Edits to a minibinder against a CheW-like domain-containing protein

The target was a CheW-like domain-containing protein from Nitrososphaerota.

Target sequence: MSTQVLTVDSFQAVTFCLLGEQKEDYAIPIEQVREIRAVESITNIPNARSYVKGIMNLRGLIIPVIDVKEKLGLVSEGQTNSAKQRILVIEVNGIQTGLLVDEVDQVMRIQTKDLESAPQTVLESHNYIKGIAKLNQKLVVLIDVVKLLSDSSADLSQIMEGGKQ

Starting binder sequence: GRYERILKELKDFVENNEDAMYEIYKIAYEREKKKGEEVTNADFVDVFLEMMLPEEDRDEVWGEMFFAMNDAFVEFKERYEEELAQQ

A model of the two together, with the target as the first chain:
Amino acid sequence: MSTQVLTVDSFQAVTFCLLGEQKEDYAIPIEQVREIRAVESITNIPNARSYVKGIMNLRGLIIPVIDVKEKLGLVSEGQTNSAKQRILVIEVNGIQTGLLVDEVDQVMRIQTKDLESAPQTVLESHNYIKGIAKLNQKLVVLIDVVKLLSDSSADLSQIMEGGKQ
Amino acid sequence: GRYERILKELKDFVENNEDAMYEIYKIAYEREKKKGEEVTNADFVDVFLEMMLPEEDRDEVWGEMFFAMNDAFVEFKERYEEELAQQ
């Protein structure tokens, strides 16, 4: 009996939402989420890209904070920030990054059989989508964090090197 | 330290007080239902910490409690939905 078959039938993910013109539900595999923090002191970085919210101090470690709604272009004029905002601390290639999201919901177990590919036209415009799960009565977009942050890698590296000022 | 002590006490409460935790879940459920929304584990954690800690202490433990309470949330959600369906 091969244990490899058992490792791909389901996985757990942290679900969250972004409040643009509509509420959109997303998920990140739980293994990629190191912790969840309140939105606390974030130091703005002059001349950073608009989606770079700033940096924060995570128990002595300086990490960049990315505004996911801004990164995905979901921001609408006149919107106010959710009082339920949280920062998902994730790690990519040994570098920790905070993802600012509007609400965190729960951990859900997602069956691989319920994970479908997005239409090709959507993937061409939104390469960070790993799949779409239909859970109960809503669609949840599984995020490929590596791709979501891939065009930000130079900015994140600069922030990590410059945190010693 | 203080943070670790608080966190241990909260996790011990969750593990040893199932009936109280179920009542806290129902409060979160009814509160969200009045707003026309589906209850989440985050709501369950919010109500729990509201009852257990002063406001200034809640944020620091929120993330750990989110993970610590999720199994109970899943079980209680199923249990309460079954109870409501039998009414």

Nothing was measured; all structures and outcomes described here are computed predictions.

The first design carried F66W in helix 4 of the binder, where F66 lay against the target's strand residues V14, I36, V104, D105, Q106 and V107. The edit was predicted to make the binder far less sticky toward the target than the starting design, which remained the running best. No reliable bound arrangement emerged. Tryptophan is aromatic like phenylalanine, but its larger ring system probably did not fit the same space.

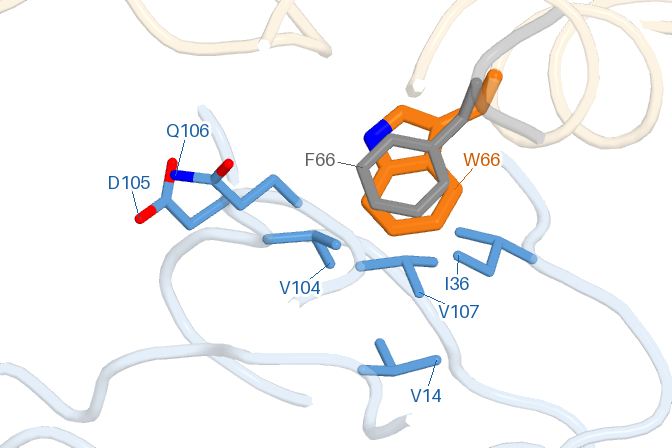
F66W beside target V14, I36 and V104 to V107, with the old side chain in gray, the new one in orange and target residues in blue. Each close-up shows one of several predicted models, with close polar atoms joined by dashes; the discussion ignores those that don't recur across predictions.

D59I+F73L changed two positions in binder helix 4. D59 had rested on target A38 and formed a salt bridge with target R86, while F73 lay against target Q106. The pair was predicted to strongly disfavor complex formation and was dropped. The variant could not be placed on the target with confidence. Isoleucine cannot pair with arginine's charge, and leucine lacks a flat ring to lay against glutamine, so either edit could have been responsible.

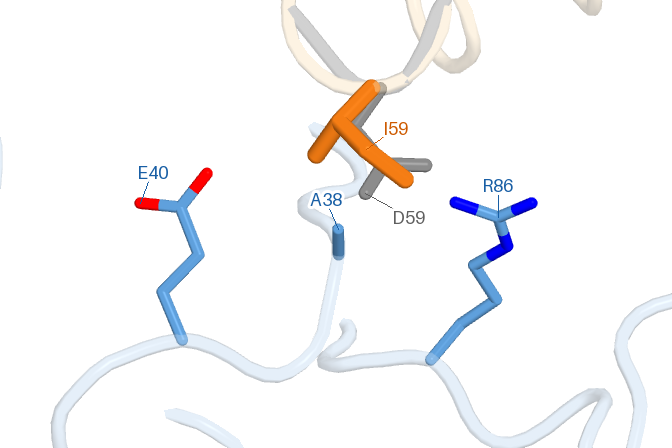
D59I near target A38, E40 and R86, with the variant laid onto the earlier design's pose.

K11L+V74Q altered binder helices 1 and 4, at residues that had no consistent contact with the target. With both edits in place, the target was predicted to be engaged better than by the running best, and both were carried forward. Q74 formed hydrogen bonds with target Q106 and the backbone of target V107, while L11 stayed out of contact. Glutamine's longer, polar side chain can reach partners that valine cannot, a plausible source of the gain, although neither edit was tested alone.

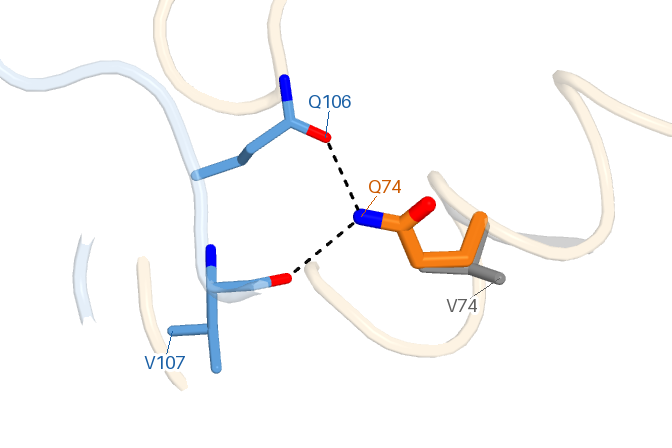
V74Q beside target Q106 and V107.

F66W+F67L replaced neighboring rings in binder helix 4. F66 had contacted target V14, I36 and V104 to V107, and F67 had contacted target V14, I30, I36 and V107. The variant was predicted to be a much worse binder than the running best and was set aside. Its position on the target was uncertain. Shrinking one side chain evidently did not compensate for enlarging the other, and F66W alone had already produced a similar loss.

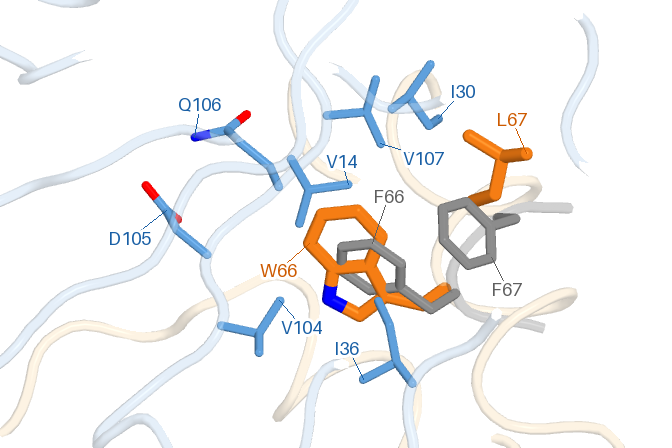
F66W+F67L among target V14, I30, I36 and V104 to V107.

F66W+F73P combined the tryptophan edit at the ring touching target V14, I36 and V104 to V107 with replacement of binder F73, the partner of target Q106. This variant was predicted to lose much of its affinity and was not kept. No dependable model of the complex resulted. Proline lacks a backbone NH and may have distorted helix 4, but F66W could have accounted for the outcome by itself.

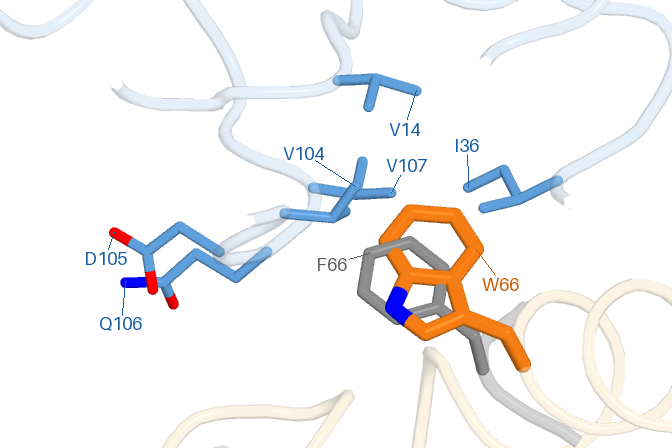
F66W beside target V14, I36 and V104 to V107.

E32N+A42V involved binder helices 2 and 3. E32 had only grazed target K84, whereas A42 sat against target D105 and shared a backbone-to-backbone hydrogen bond with it. The prediction classed the pair as strongly affinity-reducing, and the running best stood. The binder had no well-defined placement. Branched valine may have crowded the close approach of the backbones, and asparagine removed a negative charge near a lysine; their effects could not be separated.

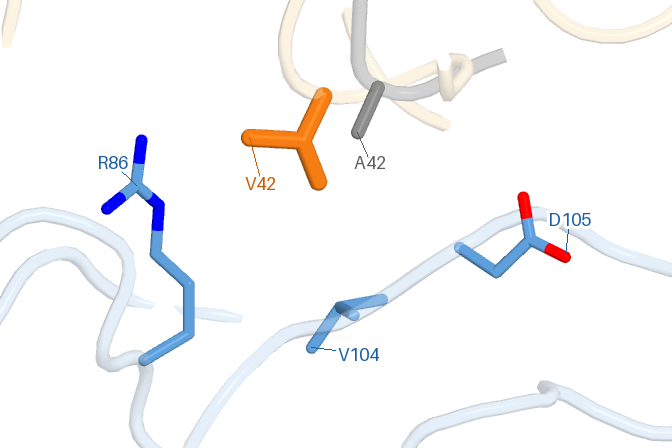
A42V near target R86, V104 and D105.

N70T+Q74H changed two amide side chains in binder helix 4. N70 had touched target V107 and hydrogen-bonded to its backbone, and Q74 had bonded to that backbone and to target Q106. The edits rendered the modelled binder less sticky toward the target and were discarded. T70 still touched V107 but lost the hydrogen bond, while H74 kept the bond to V107 and lost the one to Q106. The original amides probably offered better reach and geometry for this strand, though the share of each edit was unknown.

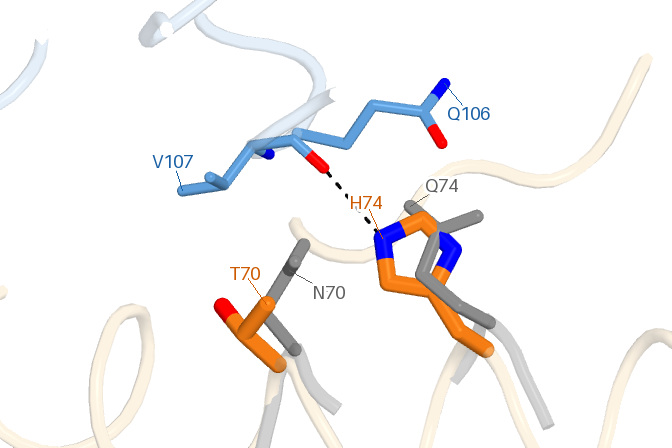
N70T+Q74H beside target Q106 and V107.

F67L was then tested alone, at the binder ring that covered target V14, I30, I36 and V107. It was predicted to strongly disfavor complex formation and was not adopted. L67 made only glancing contact with I30 and V107 and no longer packed against V14 or I36. Leucine preserved the hydrophobic character but was apparently too small to span this nonpolar patch.

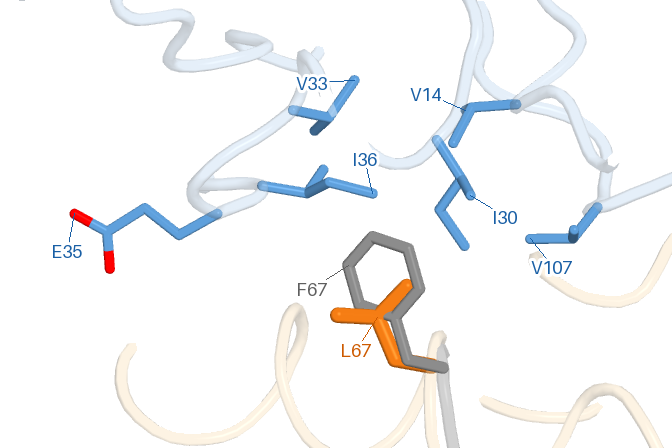
F67L among target V14, I30, V33, E35, I36 and V107.

A20K fell in binder helix 2, where A20 had no persistent contact with the target. With this edit in place, modelled engagement of the target was better than with the running best, and the edit was retained. K20 made no persistent contact either, so the contacts did not explain the gain. An effect on the binder's own fold or surface charge was possible.

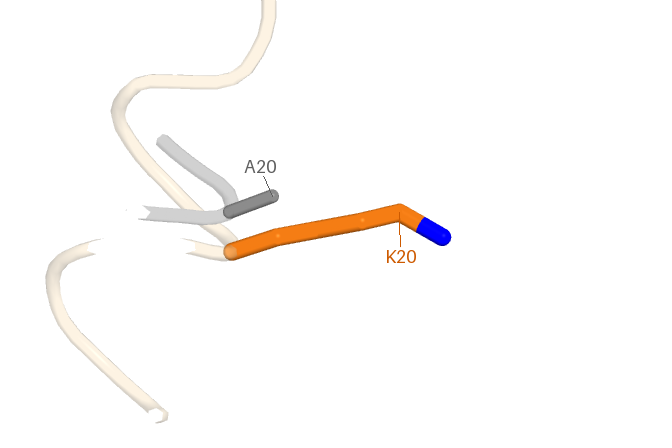
A20K, with no target residue close enough to be drawn.

M51T changed a residue of binder helix 3 that likewise lacked a stable target contact. The variant was predicted to be a better binder than the running best and took its place. The smaller, more polar T51 also formed no stable contact, leaving the improvement without a direct explanation at the interface.

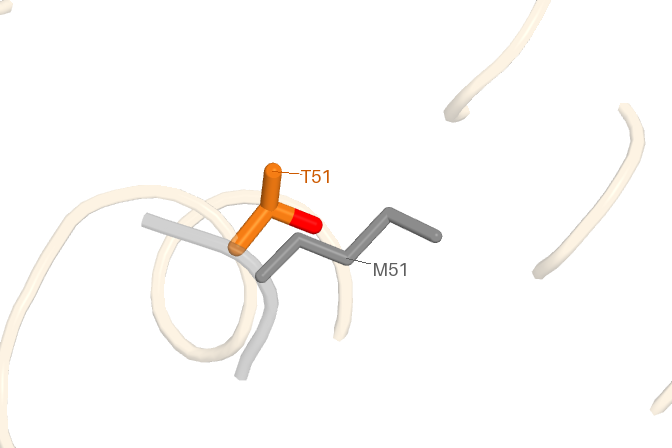
M51T, with no target residue close enough to be drawn.

F66K put a lysine in place of the binder ring that lay on target V14, I36 and V104 to V107. The variant suffered a large loss of predicted affinity and was dropped. No credible bound pose was obtained. A flexible, charged side chain was probably a poor substitute for a ring on this largely nonpolar surface, despite the nearby acidic target D105.

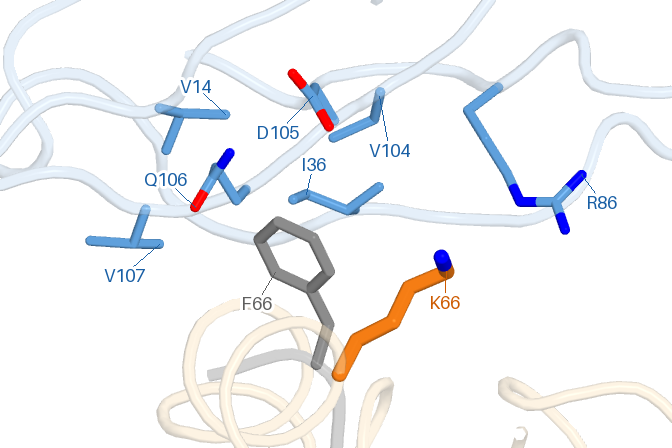
F66K among target V14, I36, R86 and V104 to V107.

D46L+F66Q altered binder D46, which formed a salt bridge from helix 3 to target R86, along with F66 and its contacts on target V14, I36 and V104 to V107. The computed classification was strongly affinity-reducing, and neither edit was kept. The complex could not be modelled reliably. Leucine removed a charge partner and glutamine removed a nonpolar ring, so neither could be singled out. Together with the tryptophan and lysine variants, the result suggested that position 66 required both the size and the chemistry of phenylalanine.

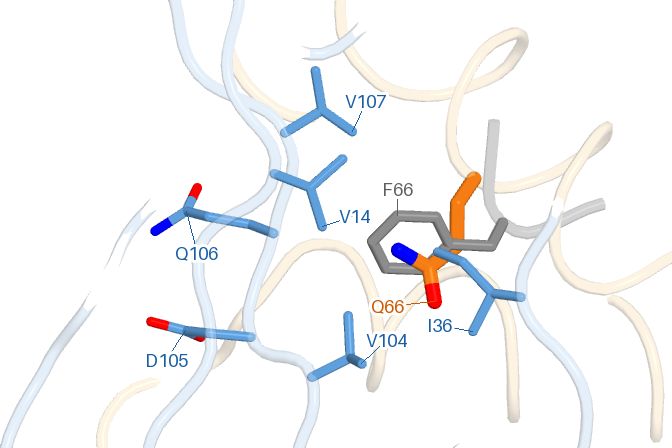
F66Q beside target V14, I36 and V104 to V107.

T40N+F73E replaced binder T40, a loop residue resting on target D105, and binder F73, which rested on target Q106. The pair was predicted to leave the binder less sticky toward the target, and the running best was unchanged. N40 kept its contact with D105 and added a hydrogen bond to it, but E73 scarcely reached Q106. Loss of the ring's packing may have outweighed the new bond, although the edits were not tested separately.

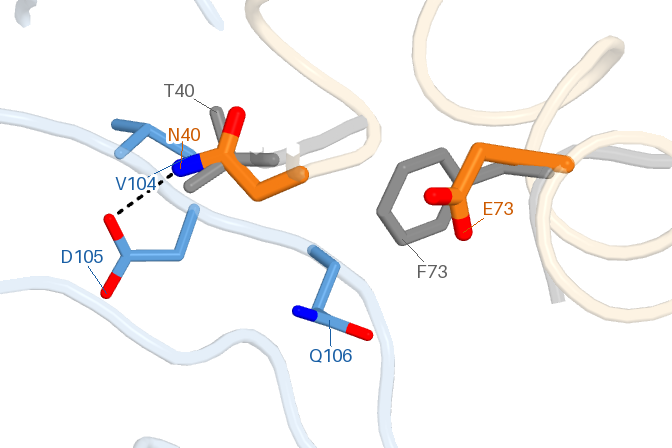
T40N+F73E near target V104, D105 and Q106.

M69T changed a residue in binder helix 4 that had no lasting target contact. It was predicted to leave complex formation about the same and was not carried forward from this design. T69 also made no lasting contact. Binder F73, one helical turn away, lost its packing against target Q106, without an evident net cost.

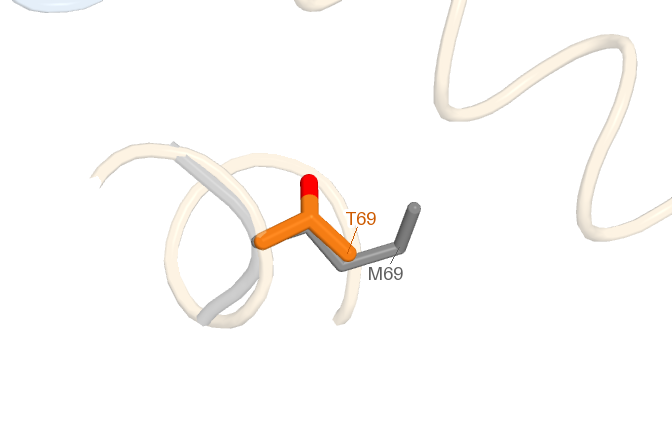
M69T, with no target residue close enough to be drawn.

M69T+F73Y paired the same edit at the noncontacting binder M69 with a change to F73, which touched target Q106 in the running best. With both in place, the target was predicted to be engaged better, and the pair was carried forward. Y73 packed against Q106, while T69 remained out of contact. Because M69T alone had been about neutral, the gain probably came from F73Y, alone or in combination with it. Tyrosine retained the ring and added a hydroxyl that may suit a polar neighbor, although no new hydrogen bond to the target appeared.

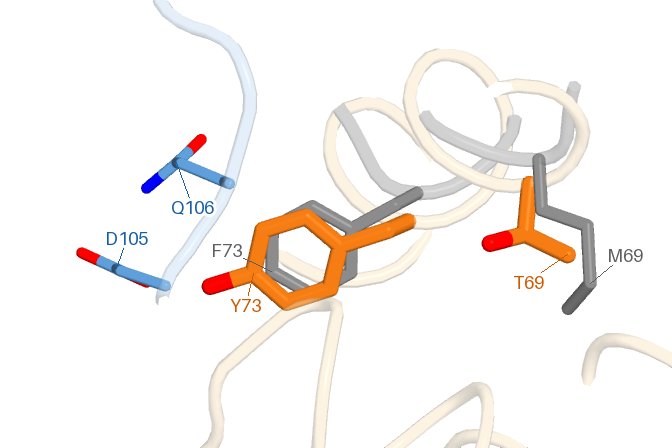
M69T+F73Y near target D105 and Q106.

E32R+G63K introduced positive charges into binder helices 2 and 4. In the running best, E32 formed a salt bridge with target K84, and G63 only brushed target I36. The variant was predicted to be a worse binder and was set aside. R32 gained a salt bridge with target E103 but placed a like charge beside K84. K63 packed against target R34, E35 and I36 and hydrogen-bonded to the R34 backbone, while binder F67 lost its packing on I36. Charge repulsion, disturbance of F67, or both may have outweighed the added contacts.

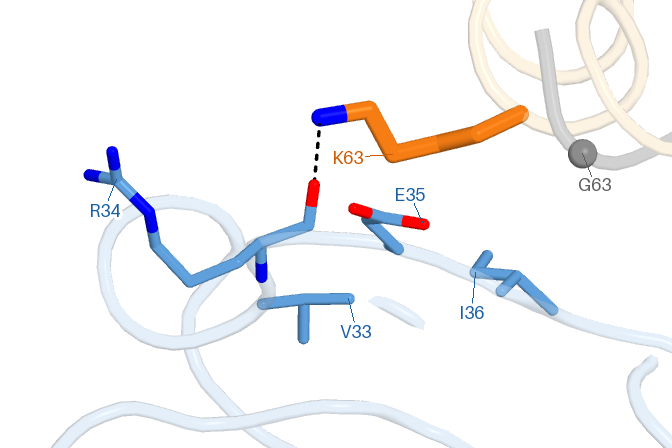
G63K beside target V33, R34, E35 and I36.

The best design overall carried K11L+A20K+M51T+M69T+F73Y+V74Q. It had a confidently modelled interface and was predicted to bind far better than the starting design.

Final binder sequence: GRYERILKELLDFVENNEDKMYEIYKIAYEREKKKGEEVTNADFVDVFLETMLPEEDRDEVWGEMFFATNDAYQEFKERYEEELAQQ

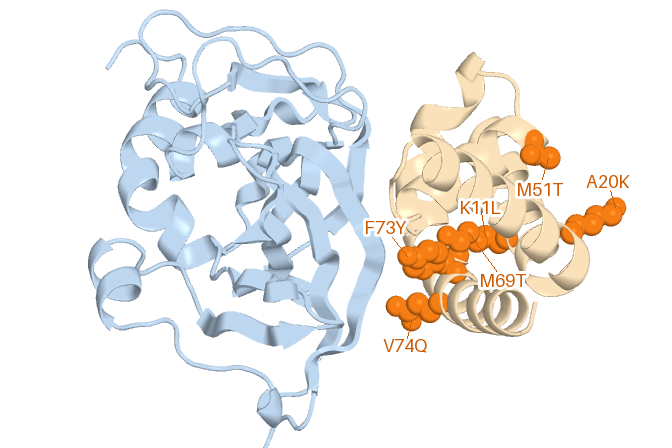
The whole final complex, with the target in pale blue, the binder in pale orange and side chains that differ from the start as orange spheres.

The predictions favored an interface anchored by phenylalanines at binder positions 66 and 67, which together covered target V14, I30, I36 and V104 to V107, with binder W62 alongside on target I36 and R86. Farther along helix 4, they favored the amides N70 and Q74 for hydrogen bonding to the target's V107 backbone and Q106, and an aromatic ring at 73 against Q106, with tyrosine the best tested. Binder N41 and A42 bonded backbone to backbone with target D105, where a small side chain at 42 appeared prudent.

Around this core, the preferred design matched acidic binder residues to basic target residues: E32 and D43 to K84, D46 to R86, E60 to R37, and E38 to K138. None of these pairs was tested in isolation. The predictions argued most clearly against a larger or polar residue at 66 and a smaller one at 67. Less directly, they argued against removing the acids at 32, 46 and 59 or the ring at 73, and against gaining peripheral contacts at the expense of the central aromatic packing.